# Designing a minibinder for a Brevundimonas head-tail adaptor protein

Our target was the head-tail adaptor protein from Brevundimonas.

Target sequence: MTMADREARMLDAIYRVYGLQALWTPAAAGPVTTPVVRYQTQDDVAGLGQSEILMRSEVLFWRASDEQRPTDPGQGDLVEVTRPSGALFSYRVLSDPRLEPEGLEWRCVVQLLTV

Starting binder sequence: SKEKLEKILSASAKKFKLEGADFDDLKEVFSEAGFDFKGGDDSFSVTPDLDDNTVTLTFTPDGVTITGSSDEYDESDPLFLKKMIKIIADAANQ

Predicted structure:
Amino acid sequence: MTMADREARMLDAIYRVYGLQALWTPAAAGPVTTPVVRYQTQDDVAGLGQSEILMRSEVLFWRASDEQRPTDPGQGDLVEVTRPSGALFSYRVLSDPRLEPEGLEWRCVVQLLTV
Amino acid sequence: SKEKLEKILSASAKKFKLEGADFDDLKEVFSEAGFDFKGGDDSFSVTPDLDDNTVTLTFTPDGVTITGSSDEYDESDPLFLKKMIKIIADAANQ
Repeated sequence: MTMADREARMLDAIYRVYGLQALWTPAAAGPVTTPVVRYQTQDDVAGLGQSEILMRSEVLFWRASDEQRPTDPGQGDLVEVTRPSGALFSYRVLSDPRLEPEGLEWRCVVQLLTV
Repeated sequence: SKEKLEKILSASAKKFKLEGADFDDLKEVFSEAGFDFKGGDDSFSVTPDLDDNTVTLTFTPDGVTITGSSDEYDESDPLFLKKMIKIIADAANQ
């Protein structure tokens, strides 16, 4: 088994065990899709003089192989995610999605919409 | 070196909330990647199923320790483990 095969299999299992069912509604014309996503917060540190400010970004990932992946995802899209508790969280896509270097996952920055 | 790798992996695993973790879920993920999983009370360990390697990674609340007959890792070799451990830790905490 190659290292690439091992990474892909582990990632598939991560989505199977921890993945979140989503409903992806494009801002422009296009089909609604139902990818499985994973959620991550990323802590960034910004320096302002001699102080540090902790900044948090919210990120969604989804598999490039997901048959339900969004067709032409972009800024302004709406993503409704079901958390493990059953609670629904709505996100707005803030950045155009980018394919990660290994080609296995897409990534975009999102913003939680308050209801 | 072993100590450097432990420090890197421990930093990636610190967000990993072992208390209350579902070891069946962790076992499924690591087993799919070719790791033998062994759960304990407040810890777990994984051993890669590699022909020439009997190294074990042990995850505790304090970090990751590496034991076994082949204790040295090249920094280029741990990139897969560092990446995957971080993804699992973040996913398990969501």

The structures and binding effects that follow are all computed estimates, and only experiments could confirm them.

## Round 1: K15Q/L26D

Let's begin with K15Q/L26D, in the binder's first and second helices. K15 only grazed target D43, and L26 only grazed target Y18.

Predicted affinity fell sharply, and the variant could not be placed reliably on the target. Such faint contacts hardly explain that. Perhaps a charge in place of leucine disturbed the binder's own core, though the mutations were not tested separately. The starting sequence remained the working design.

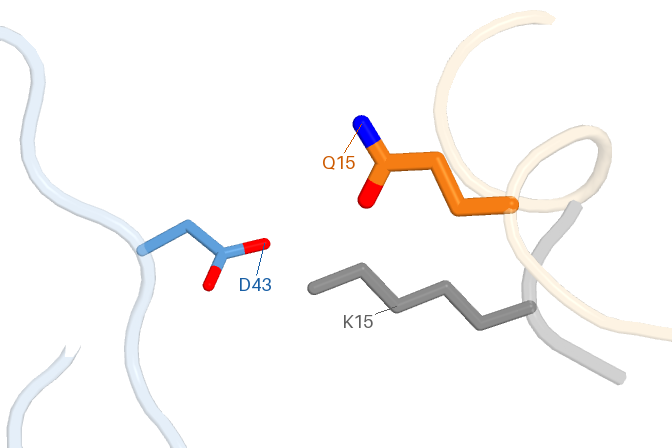
K15Q near target D43, with the variant laid onto the earlier pose, the old side chain in gray, the new one in orange and the target in blue. Dashes in these pictures mark polar contacts in a single prediction; a bond that most other predictions lack is treated as absent in the text.

## Round 2: L50S

Next came a single mutation, L50S, on the binder's second strand, where the leucine just brushed target R6.

The variant outperformed the start in silico and became the working design. The serine held no lasting contact with the target, so the contacts leave this gain unexplained.

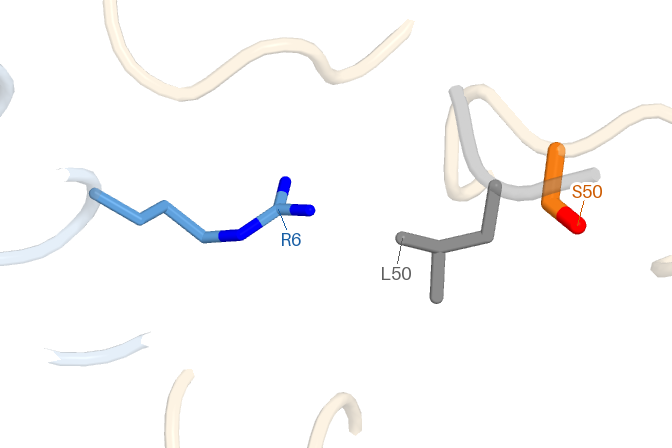
L50S beside target R6.

## Round 3: E32W/A33Y

E32W/A33Y put aromatic rings on the second helix. Binder E32 had rested against target R9 and A13, while binder A33 touched target M10 and made a backbone hydrogen bond to R6.

Computed binding went down, and the pair was dropped. The tryptophan lay against target A13 and R16, and the tyrosine against R9 and M10, with the backbone bond now going to R9. Binder D77 gained a salt bridge to target R6, but binder E28 lost its own to target R16, and binder V29 and F30 left target M10. The added bulk probably shifted the helix.

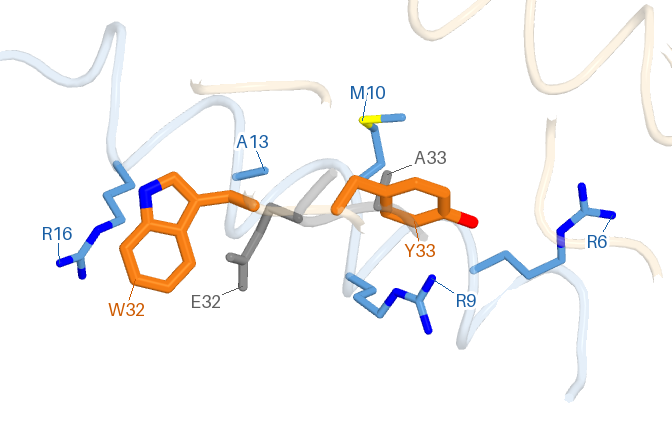
E32W/A33Y with target R6, R9, M10, A13 and R16, the old binder laid onto the new pose.

## Round 4: F80Y/A91L

Now to the third helix and F80Y/A91L. F80 sat among target M3, R6, E7 and M10, and A91 lay against target Y18.

This pair underperformed in silico by a wide margin and was discarded. No trustworthy complex emerged. Leucine may have been too large for the alanine's space, but this round alone could not separate that from the tyrosine's effect.

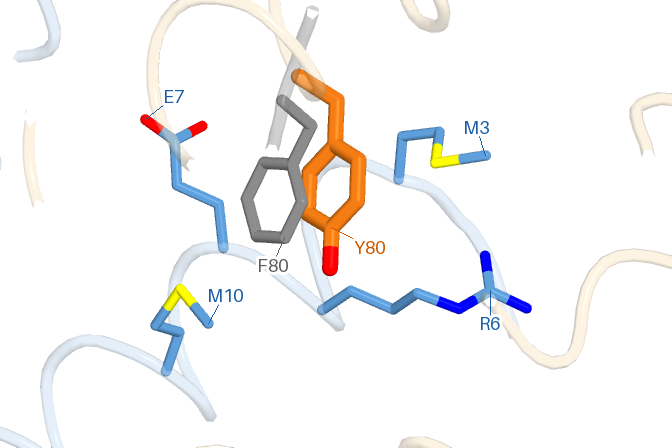
F80Y with target M3, R6, E7 and M10.

## Round 5: E28W/A33M

E28W/A33M took us back to the second helix. E28 formed a salt bridge with target R16 and leaned on V17, while binder A33 met target R6 and M10.

The result was a steep fall in predicted affinity, leaving the working design unchanged. Without a dependable pose, we can only suspect the lost charge pair, crowding at position 33, or both.

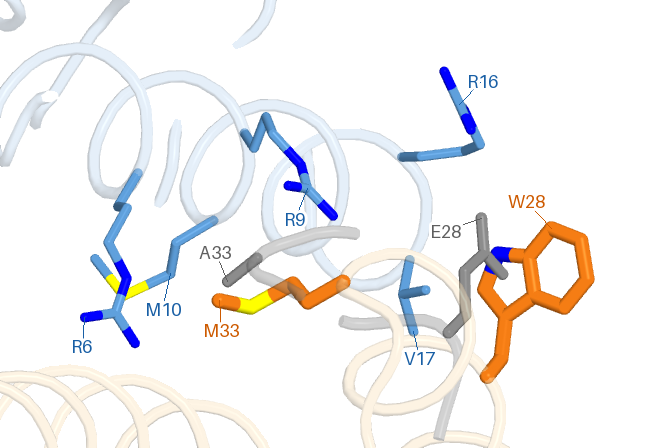
E28W/A33M with target R6, R9, M10, R16 and V17.

## Round 6: P48Y/D77E

Consider P48Y/D77E. P48, on the second strand, had no consistent contact with the target, and D77, on the third helix, scarcely reached target M3.

Computed binding went up, and both mutations joined L50S in the working design. The glutamate, one carbon longer, now packed against target M3, while the tyrosine showed no steady contact. Extra reach may have helped, as may removing a proline from a strand.

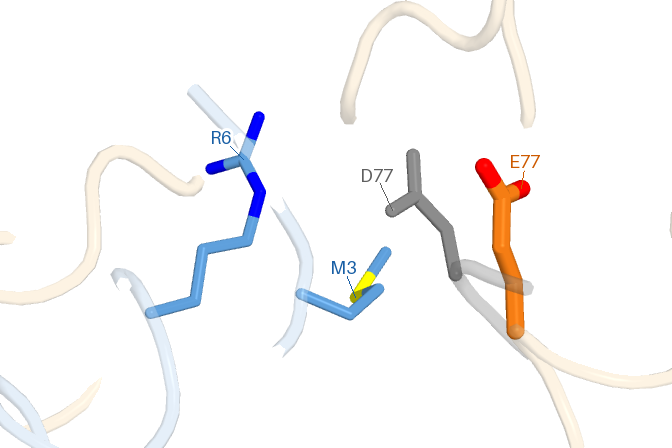
D77E with target M3 and R6.

## Round 7: K83V/K86G

K83V/K86G removed two positive charges from the third helix. K83 had formed a salt bridge with target E7, and K86 had skimmed target Q40 and T41.

Predicted affinity fell, so both lysines stayed. The valine only brushed target E102, the glycine held no contact, and binder Q94 came away from target L20. Losing the salt bridge was a plausible cause, although glycine also tends to loosen a helix.

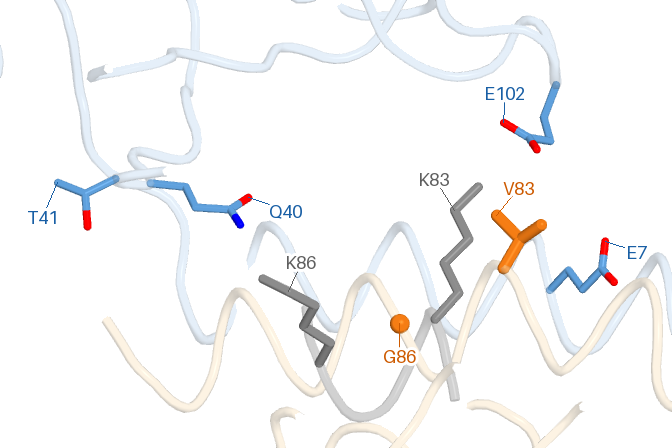
K83V/K86G with target E7, Q40, T41 and E102.

## Round 8: E28F/G34S

With E28F/G34S, phenylalanine replaced the glutamate that met target R16 and V17, and serine replaced a loop glycine that lightly touched target R6.

Computed binding went down a long way, and neither mutation was kept. The binder found no convincing placement. As in round 5, an aromatic ring could not supply the charge pair with target R16, which may have mattered; the loop may also have needed glycine's flexibility.

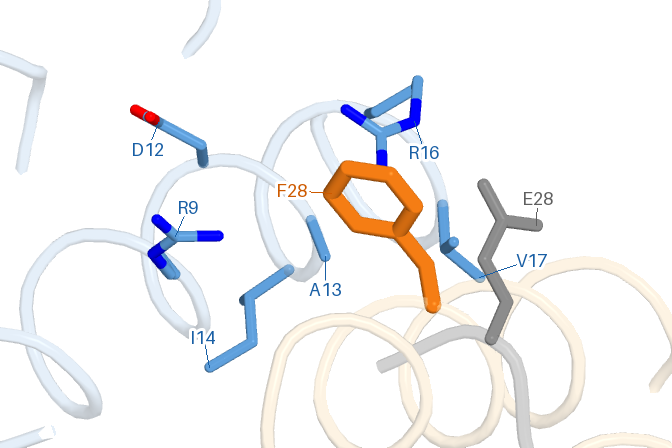
E28F near target A13, R16 and V17, with the variant laid onto the earlier pose.

## Round 9: A33E/M84W

What about A33E/M84W? A33 nestled against target R6 and M10, with its backbone bond to R6, and binder M84 touched target M10 and L11.

The variant heavily underperformed the working design in silico and was set aside. Yet the glutamate made salt bridges with target R6 and R9, and the tryptophan spread over target E7, M10, L11 and I14. Binder F35 did lose target R6, but the contacts don't account for so large a drop. Attractive new contacts did not guarantee a better prediction.

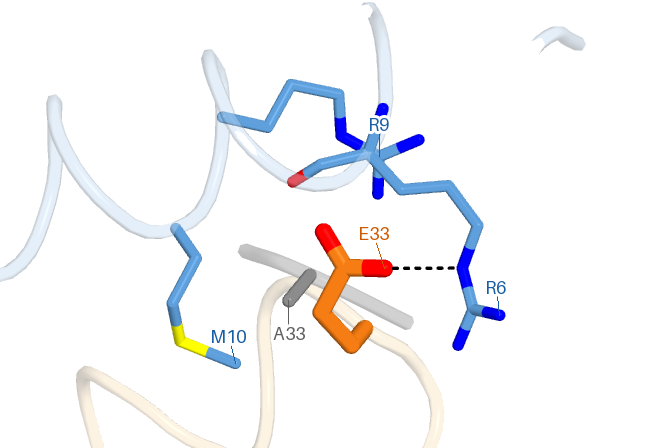
A33E with target R6, R9 and M10.

## Round 10: F80Y/I87L

F80Y/I87L brought the tyrosine back with a different partner. In the working design, F80 now rested only on target M3, while I87 touched target I14 and R38.

Predicted affinity rose, and both mutations were carried forward. The tyrosine covered target M3, A4 and E7, and the leucine lay on target L11 and I14. Elsewhere, binder Y48 reached target R6 and binder V29 reached target Y18. Leucine's shape may have suited that hydrophobic stretch, though neither mutation was isolated. Looking back, A91L became the likelier problem in round 4.

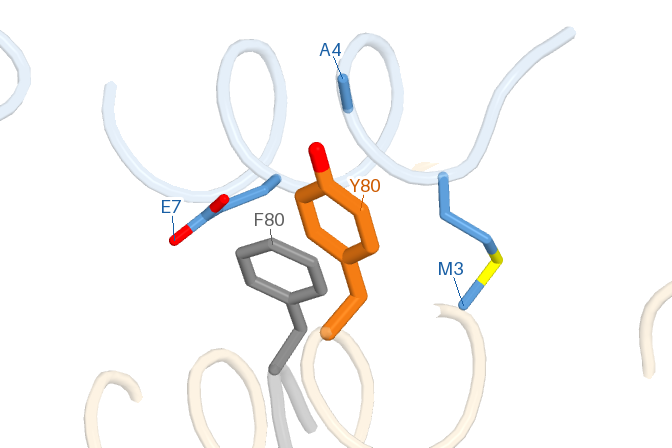
F80Y with target M3, A4 and E7.

## Round 11: A33M/A92S

Two alanines changed in A33M/A92S. The first sat against target R6 and M10, the second against target Y18.

Down went computed binding, by a large amount, and both alanines were retained. There was no reliable pose to inspect. Every variant that enlarged position 33 had now lost ground, which suggested a tight space, although each carried a second mutation.

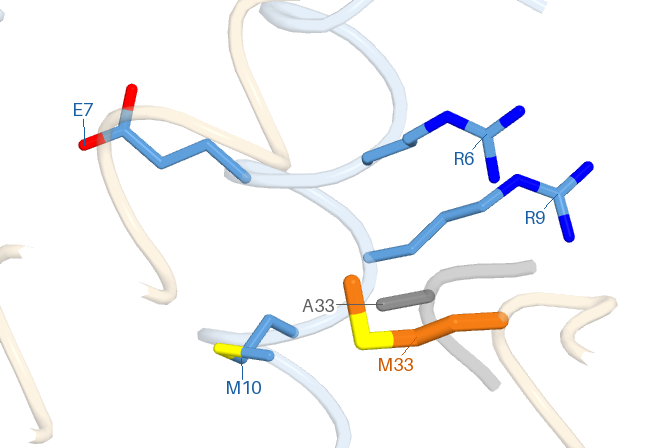
A33M with target R6, E7, R9 and M10, the variant laid onto the earlier pose.

## Round 12: F30Y/Y80F

F30Y/Y80F added a hydroxyl to one ring and took it off another. F30 touched target M10, and Y80 touched target M3, A4 and E7.

Predicted affinity stayed about level, and the working design stood. Both rings kept their partners. Unless opposing effects cancelled, the hydroxyl at position 80 mattered little, which hinted that I87L had contributed more in round 10.

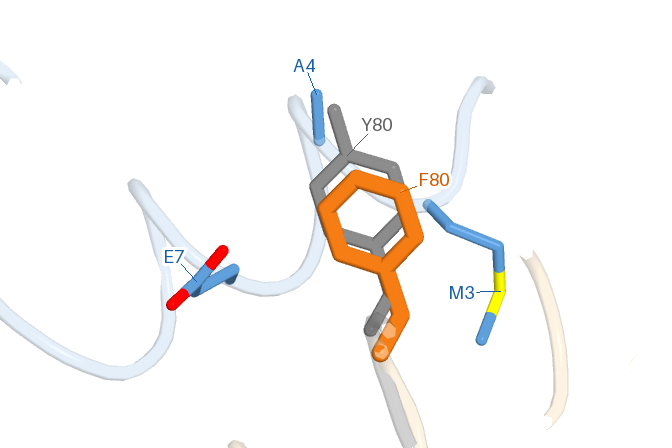
Y80F with target M3, A4 and E7.

## Round 13: D52G/A91N

Then came D52G/A91N. D52 lay in a loop with no regular target partner, while A91 was tucked against target I14 and Y18.

In silico, this variant underperformed, and it was not adopted. The asparagine kept target Y18 and hydrogen-bonded to R38, but let go of I14. On the second helix, binder D25 lost target V17 and Y18, and binder E28 lost its salt bridge. The binder seemed to have shifted, and either mutation could have been responsible.

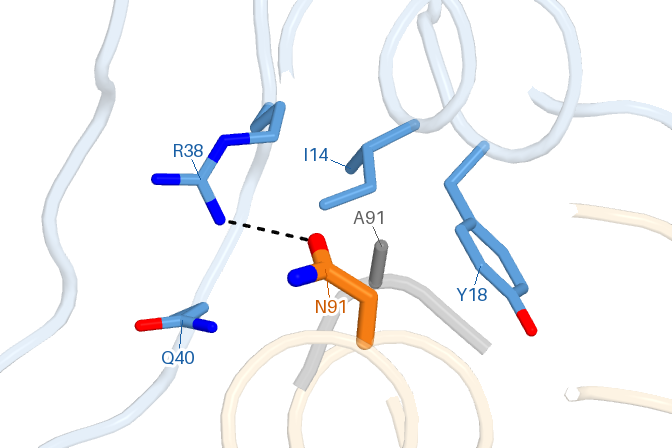
A91N with target I14, Y18, R38 and Q40.

## Round 14: Y48V

Y48V came alone, replacing the strand tyrosine that by now lay against target R6.

Predicted affinity fell a great deal, so the tyrosine stayed. Valine made no stable target contact. Binder A33 also lost its hold on target R6, and binder E28 its salt bridge to target R16. Here we can assign the effect to one mutation. The ring probably helped hold target R6 against the second helix, something a short side chain could not do.

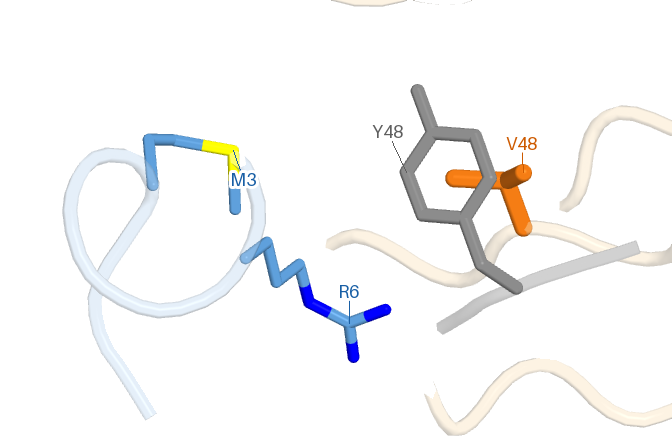
Y48V with target M3 and R6.

## Round 15: A91N/Q94N

A91N/Q94N altered the binder's C-terminal end. A91 touched target I14 and Y18. Binder Q94 hydrogen-bonded to the backbone of target Y18 and Y39, rested on L20, and made a backbone bond to R83.

Computed binding hardly moved, and the working design was kept. Binder N91 retained target I14 and Y18 and bonded to R38, while binder N94 kept only the bond to target Y39. Either both positions had some tolerance, or a gain offset a loss.

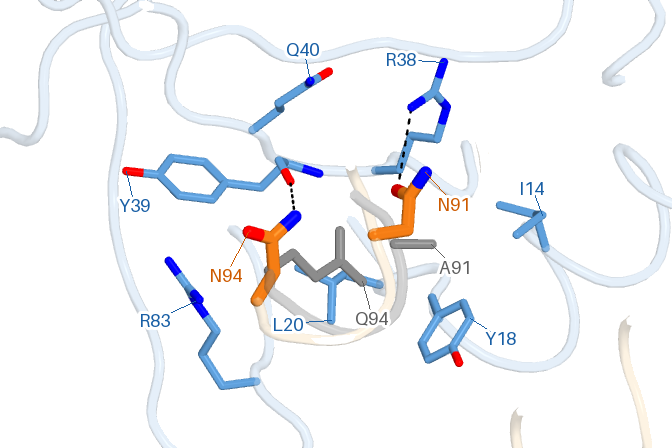
A91N/Q94N with target I14, Y18, L20, R38, Y39, Q40 and R83.

## Round 16: E32R/D49P

E32R/D49P reversed a charge on the second helix and put proline into the second strand. E32 had touched target A13 and formed a salt bridge with R16; binder D49 had only grazed target R6.

The variant underperformed severely in silico and was rejected. The new arginine sat close to the like charge of target R16, and binder E28 lost its salt bridge there too. The proline had no lasting target contact. Repulsion was a likely contributor, possibly alongside a distorted strand.

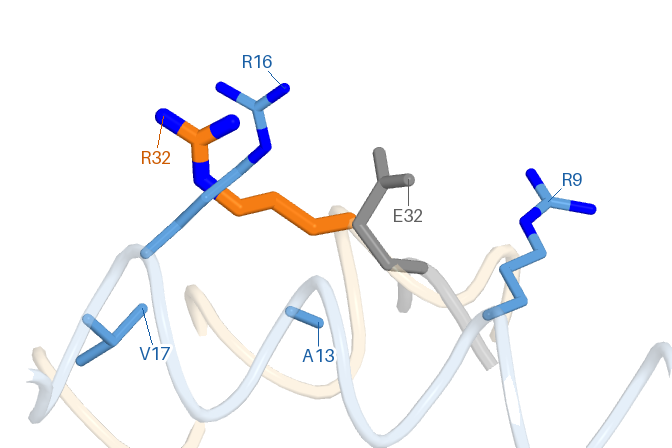
E32R with target R9, A13, R16 and V17.

## P48Y/L50S/D77E/F80Y/I87L and what this target wants

The best design was the one from round 10, carrying P48Y/L50S/D77E/F80Y/I87L. It far outperformed the start in silico, and its interface was predicted with confidence.

Final sequence: SKEKLEKILSASAKKFKLEGADFDDLKEVFSEAGFDFKGGDDSFSVTYDSDDNTVTLTFTPDGVTITGSSDEYDESEPLYLKKMIKLIADAANQ

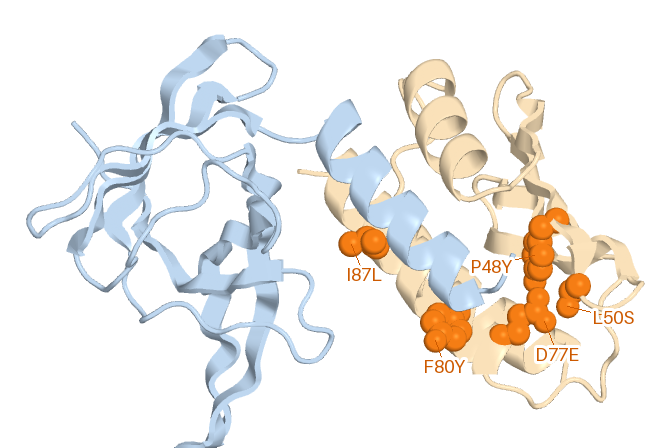
The whole final complex, with the target pale blue, the binder pale orange and the side chains that differ from the start as orange spheres.

So what did the predictions favor? At the center, they favored hydrophobic side chains along the target's M10, L11, A13, I14, V17 and Y18. Binder V29, F30, M84 and L87 supplied them, with small alanines at 33, 91 and 92. Nearer the target's N-terminus, they favored an aromatic ring at binder position 80, beside E77, over target M3. The clearest single preference there was for tyrosine over valine at binder position 48, against target R6. Serine also did better than leucine at position 50, without any steady contact.

Around that center, the predictions favored complementary charges: binder E28 and E32 facing target R16, and binder K83 facing target E7 and E102. Binder D90 and Q94 added hydrogen bonds at the far edge.

Keep in mind that most of the warnings came from paired mutations. With that caution, the predictions argued against enlarging position 33, placing bulkier hydrophobic residues at 84 or 91, putting a charge at 26, and removing or reversing the charges that faced target R16 and E7.